Target, a helix-turn-helix (HTH) domain-containing protein from a Bacteroidales bacterium: MKITLTNEQVNSLVETEVAKRVGDYQESYRRELEKLQAQLNEMQATVSALMGAEIKVVKKKKTTNEEFVAMFENGMTNAQIAKETGYNPSYISLKRKNLFKKD

Starting design, an 82-residue minibinder: DREITVYYFPEDDGTLALIIEFGEDEVFEIVVTVKSSGSPRRRRRRLRLIYRAILIIVDAAAEGSDEVDRKALAEAKEILAQ

This is the structural model for those sequences.
Amino acid sequence: MKITLTNEQVNSLVETEVAKRVGDYQESYRRELEKLQAQLNEMQATVSALMGAEIKVVKKKKTTNEEFVAMFENGMTNAQIAKETGYNPSYISLKRKNLFKKD
Amino acid sequence: DREITVYYFPEDDGTLALIIEFGEDEVFEIVVTVKSSGSPRRRRRRLRLIYRAILIIVDAAAEGSDEVDRKALAEAKEILAQ
Repeated sequence: MKITLTNEQVNSLVETEVAKRVGDYQESYRRELEKLQAQLNEMQATVSALMGAEIKVVKKKKTTNEEFVAMFENGMTNAQIAKETGYNPSYISLKRKNLFKKD
Repeated sequence: DREITVYYFPEDDGTLALIIEFGEDEVFEIVVTVKSSGSPRRRRRRLRLIYRAILIIVDAAAEGSDEVDRKALAEAKEILAQ
């Protein structure tokens, strides 16, 4: 049996496959993030028990280098950026150094 | 495999901050505080061991295999038991 598809039917099949592959990728990435968080939590218990140390893990949305550059160009201080993004000020300082002083 | 970048920020008060850029969308901030240390040398040794353990777990997570993750956790615990 031979099946002939219209251009609209072909485009719909392609869009469906792309959406499925994007969904599969996002789900795999989400599962990896959840597992990483769980393993860090388990290690936290071991570290507390064996070494008298505390581990805090905070997941944050990634700020792109372009977003950092935009904030730097707007004249924002590291303190202002830390308040806006929640990031450690030393991380922001390193990004400023790398993105404006990098040869 | 996921791309990772790790930033290391030791503090004078015995605190270590790690910033881990994991893949495209997520950043993990990990703050380690050694509360009961007899000496600066012992504190630095403990922080190094914890840092190595964290890197092993994060590196395995970037690969995304359950078997690699399980082995990495076991290795991290062995390092911490030193």

The site has three parts. A long target helix, running through Y29, L36, M43 and M51, lies against the binder's helices and the edge of its sheet. The target strand around E54 to K60 pairs with binder strand 3 through backbone hydrogen bonds. Target S90, Y91 and L94 meet binder strands 1 and 2. All structures and changes in binding described here are computed, and none has been checked by experiment.

The first mutant is A53L/I57Q, in binder helix 1. A53 grazes target M43, while I57 rests against Q39 and M43. Predicted binding is weaker than for the starting design. The mutant cannot be placed reliably, so its contacts are unknown. Leucine may crowd M43, or the polar glutamine may cover it poorly.

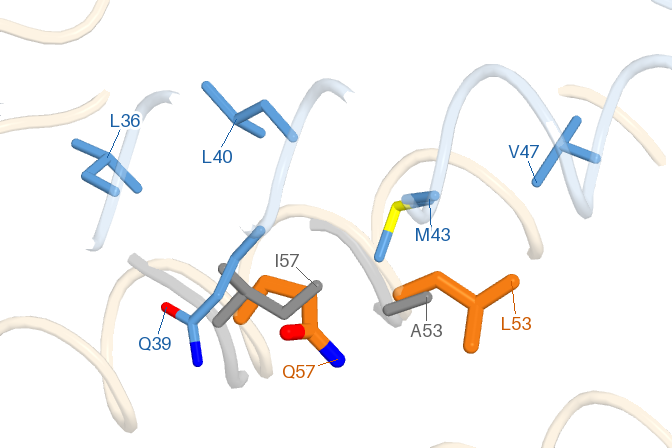
A53L and I57Q near target L36, Q39, L40, M43 and V47, with old side chains in gray, new ones in orange and target residues in blue. Throughout, dashed lines are the polar contacts of just the one model drawn; some don't hold up in repeat predictions, and the text doesn't count them.

I54V/V58Q alters the same helix, where I54 contacts target M43 and binder V58 brushes target L36. It comes out far behind in the prediction, with no dependable bound structure. Shortening one hydrophobic side chain and making another polar could both degrade the greasy surface facing the target helix.

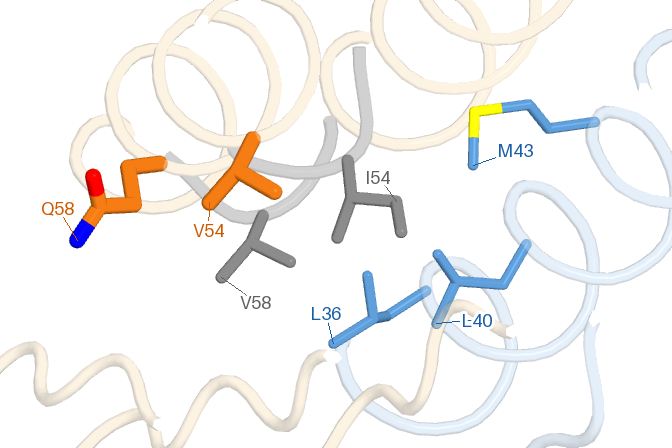
I54V and V58Q overlaid on the earlier design's pose, with target L36, L40 and M43.

V32Y/V58M changes a strand 3 valine that lies against target I55, along with the valine near target L36. The pair is expected to hurt. Its placement is uncertain, but both replacements are larger, so crowding is a plausible cause.

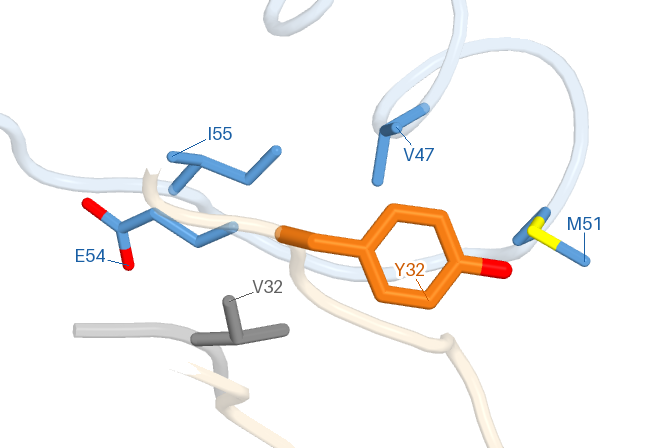
V32Y overlaid on the earlier design's pose, with target V47, M51, E54 and I55.

Next is E21M/I57E/A81W. Binder E21 hydrogen-bonds to target Y91 and forms a salt bridge with K95, I57 meets target Q39 and M43, and A81 just reaches target L50. The predicted effect is strongly negative, and no trustworthy complex emerges. Methionine cannot replace the salt bridge, and glutamate, like the earlier glutamine, puts a polar group beside M43. Either could matter, as could the bulky tryptophan.

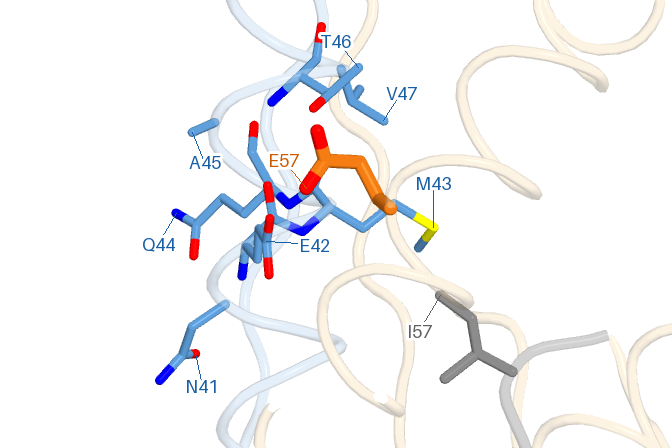
I57E overlaid on the earlier design's pose, with target residues N41 to V47, including M43.

In F9V/S36H, the original F9 of strand 1 sits against target S90 and Y91, and loop residue S36 skims target G52. Predicted binding is much weaker. The binding geometry is unresolved, though valine probably lacks the ring's reach toward Y91. The histidine may also contribute.

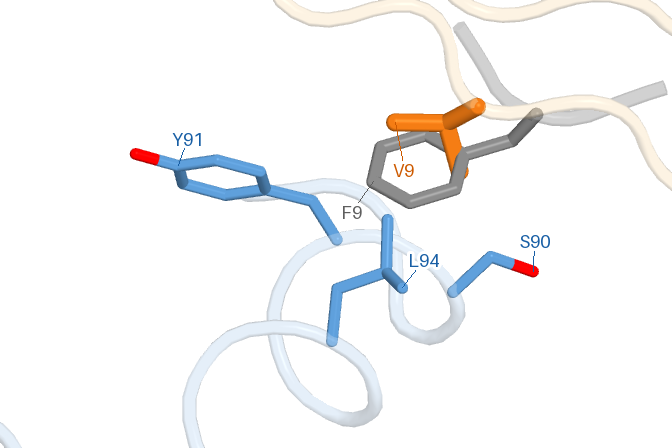
F9V with target S90, Y91 and L94.

E11A/R46K/D69S touches scattered positions. Binder E11 is marginally in contact with target S90, and R46 lies along target M51, hydrogen-bonding to its backbone. D69 forms a salt bridge with target K35 and contacts Q39. The prediction is essentially unchanged. A11 has no consistent contact, K46 does what arginine did, and S69 keeps a backbone hydrogen bond to Q39. The lost salt bridge seems to be worth little, perhaps because water competes for exposed charges.

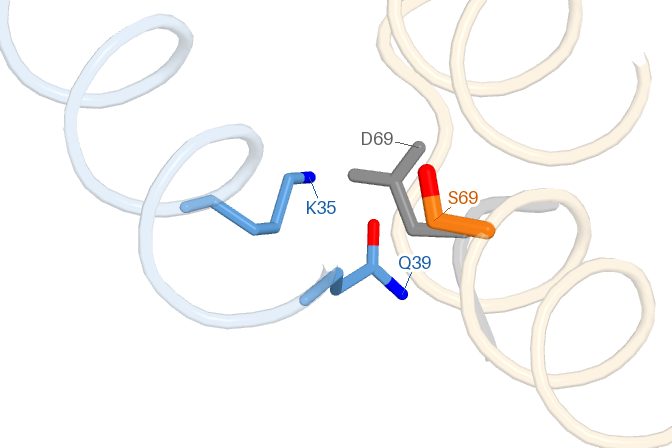
D69S with target K35 and Q39.

V58L/L80W enlarges the valine near target L36 and a helix 2 leucine that contacts target M43, T46, V47 and M51. This is computed to be unfavorable. W80 meets the same residues, and L58 only grazes target L36 and L40. Elsewhere some contacts form, but binder R2 and D25 lose hydrogen bonds. The extra bulk may shift the binder without filling any useful space.

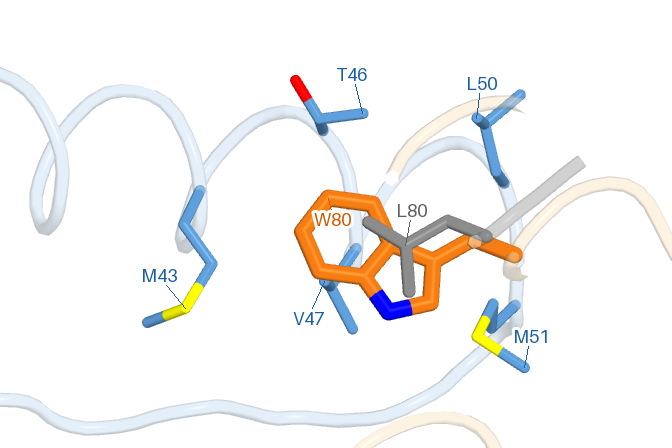
L80W with target M43, T46, V47, L50 and M51.

In R2I/F28I/I30M, binder R2 initially hydrogen-bonds to target Y25, lies against Y29 and forms a salt bridge with E32. On strand 3, F28 contacts target L33, L36 and K59, and I30 contacts target L40 and V57. Predicted binding holds about level. I2 loses the polar bonds but still touches Y29 and E32. I28 meets L36 and L40, and M30 adds target I55 to its neighbors. This groove seems to accept different hydrophobic shapes, although gains and losses could be cancelling.

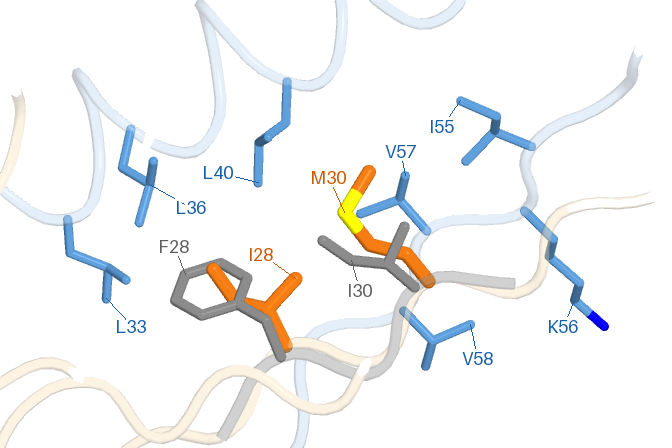
F28I and I30M with target L33, L36, L40 and I55 to V58.

A17L/R46K combines a change at the strand 2 alanine, which hardly reaches target N88, with one at the arginine beside target M51. It comes out far ahead in the prediction. L17 now rests against N88, while K46 keeps the arginine's contacts. Leucine filling a gap is the likelier explanation, since R46K also appeared in a neutral mutant, but A17L is not tested alone. Both substitutions carry forward in the best design so far.

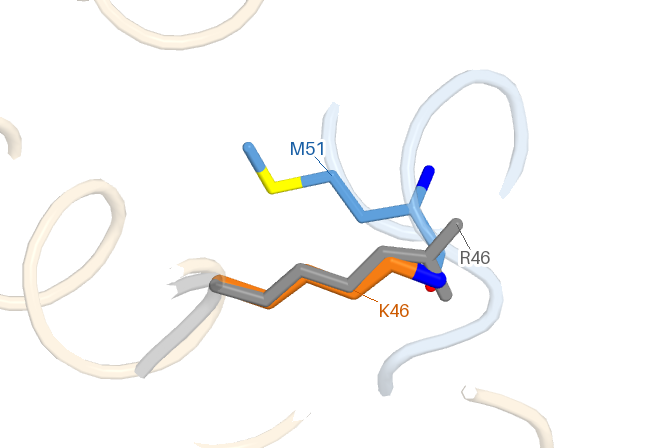
R46K with target M51.

On that background, F9S/I30A shrinks the ring that contacts target S90, Y91 and L94 and the isoleucine against target L40 and V57. The predicted effect is large and negative. S9 only skims S90, and A30 makes glancing contact with target I55, K56 and V57. Hydrophobic packing is removed in two separate places, which probably accounts for the loss.

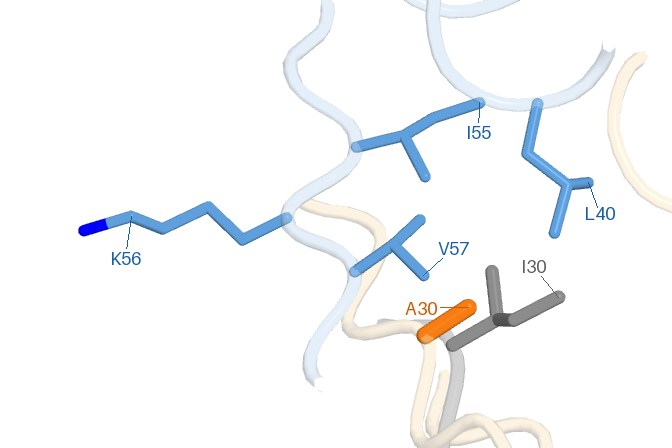
I30A with target L40, I55, K56 and V57.

F9Y/V27T/A76K revisits that ring. It also changes binder V27, which pairs with the backbone of target K60 and touches K62, and A76, which brushes target M43. The combination is expected to hurt badly. Y9 retains only Y91, and T27 keeps the backbone pairing but contacts target Y87 in place of K62. K76 bonds to target Q39 and E42, while binder K77 loses its own salt bridge to E42 and L80 loses target M51. The new polar bonds apparently fail to repay the disturbed packing.

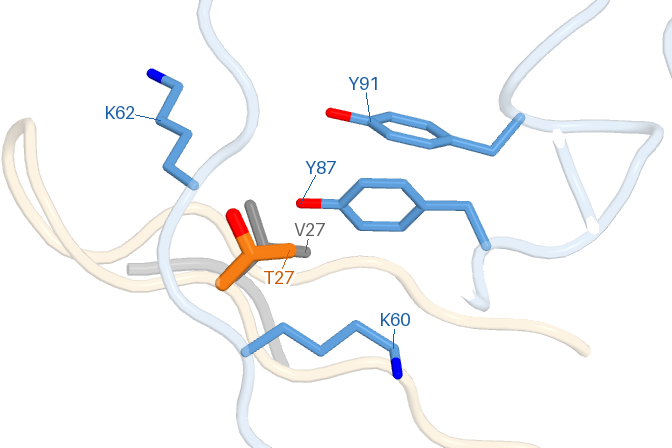
V27T with target K60, K62, Y87 and Y91.

The next mutant is F22Y/A61N/A81E. Binder F22 nestles among target Y29, E32, L33 and L36, A61 contacts L36, and A81 lies at the edge of target L50. The computed result is about even. Y22 keeps the ring's contacts and adds a hydrogen bond to E32, N61 still meets L36, and E81 leans on L50. Backbone hydrogen bonds from binder E26 and D69 disappear, possibly offsetting these gains.

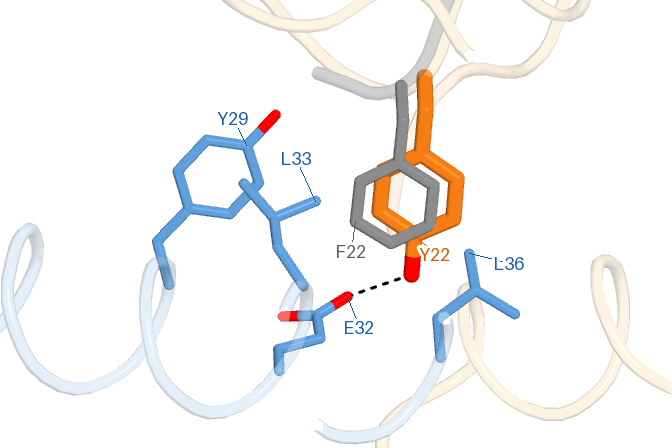
F22Y with target Y29, E32, L33 and L36.

E26D/F28R/I50A involves both sheet and helix. Binder E26 contacts target Y29 and L33 and forms a salt bridge with K61. F28 lies among target L33, L36, V57 and K59, and I50 among target V47, M51 and I55. Predicted binding is far weaker, and the complex cannot be modelled with confidence. Arginine would bring a charge into a greasy groove, next to a lysine, where isoleucine was tolerated. Alanine could also leave a cavity beside M51.

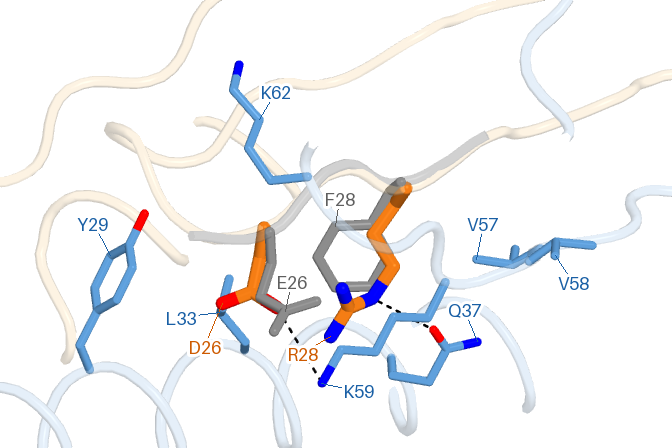
F28R and E26D with target Y29, L33, Q37, V57, V58, K59 and K62.

In Y7L/E29V/A81R, the original binder Y7 contacts target Y91 and L94. Binder E29 pairs with the backbone of target V58 and forms a salt bridge with K60, and A81 grazes target L50. The mutant comes out behind in the prediction. L7 and R81 keep the same neighbors, while V29 keeps the backbone pairing but loses the salt bridge. That loss is the most visible candidate, though leucine may also be a poorer partner for Y91 than an aromatic ring.

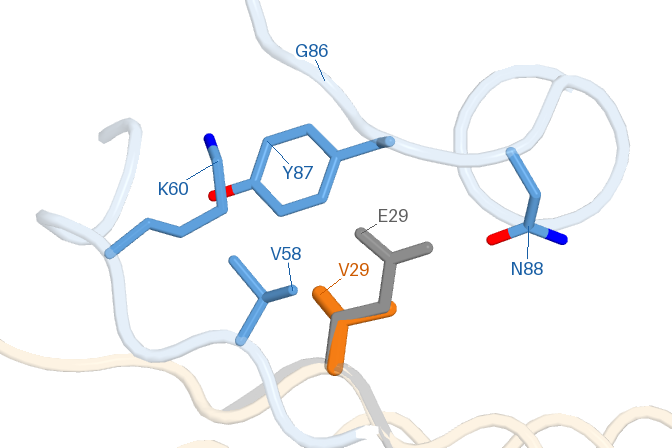
E29V with target V58, K60, G86, Y87 and N88.

E24D/D25E/E26V reworks the turn leading into strand 3. Binder E24 hydrogen-bonds to target Y25, and D25 makes backbone hydrogen bonds to target Y29 and K62. E26 contacts target Y29, L33 and K61. The change is computed to be favorable. D24 and E25 preserve their predecessors' contacts. V26 gives up the K61 salt bridge but keeps Y29 and L33 and adds target K59. Valine favors strands and may suit these nonpolar neighbors better, although its share cannot be separated. All three substitutions join the best design so far.

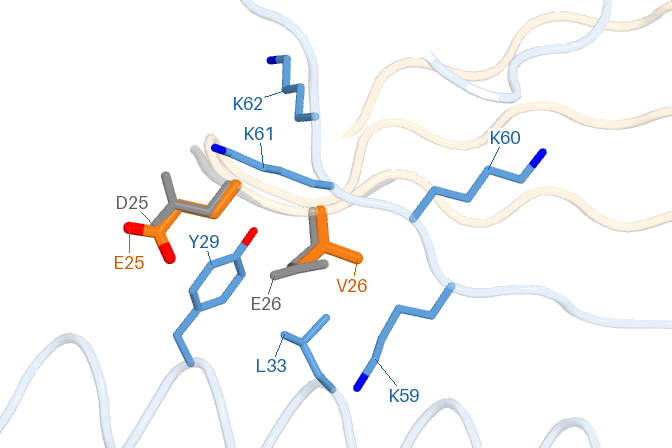
D25E and E26V with target Y29, L33 and K59 to K62.

R42E/D69S reverses the charge of binder R42, which has no lasting target contact, and again replaces the aspartate that engages target K35 and Q39. Predicted binding hardly moves, so neither substitution is kept. E42 of the binder remains out of contact, while S69 touches K35 and keeps its backbone hydrogen bond to Q39. Once more, this salt bridge looks dispensable.

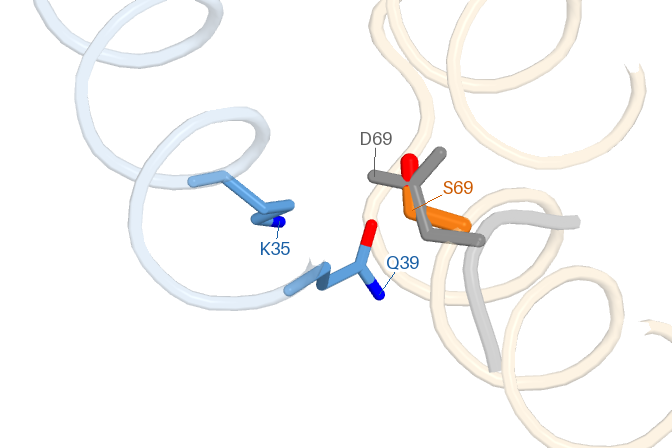
D69S with target K35 and Q39.

The best design overall is A17L/E24D/D25E/E26V/R46K, which has a confidently modelled interface and comes out far ahead of the start in the prediction: DREITVYYFPEDDGTLLLIIEFGDEVVFEIVVTVKSSGSPRRRRRKLRLIYRAILIIVDAAAEGSDEVDRKALAEAKEILAQ

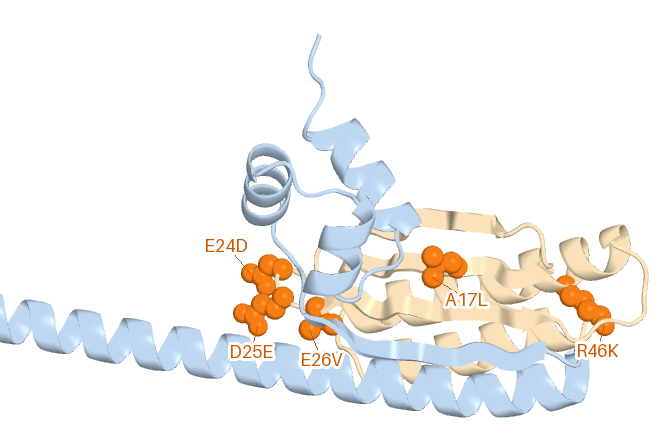
The whole final complex, with the target in pale blue, the binder in pale orange and side chains that differ from the start as orange spheres.

The predictions favor a binder whose strand 3 pairs with the target backbone from E54 to K60, supported by well-fitted hydrophobic side chains. Because every mutant combines substitutions, individual preferences remain inferences. Binder positions 26, 28 and 30 appear best nonpolar, facing target L33, L36 and V57, with an aromatic ring at binder 22 near target Y29. Binder I50, I54, I57 and L80 cover target M43, V47 and M51. At the other patch, the favored arrangement has binder F9 against target Y91 and binder L17 against target N88.

Among polar residues, the predictions support keeping binder E21 and E29 opposite target K95 and K60, and lysine or arginine at binder 46 for the backbone of target M51. The charge at binder 69 seems optional. They argue against shrinking the hydrophobic contacts, replacing binder F9 even with tyrosine, putting charge at binder 28 or polar groups at 57, and adding bulk at binder 32, 58 or 80.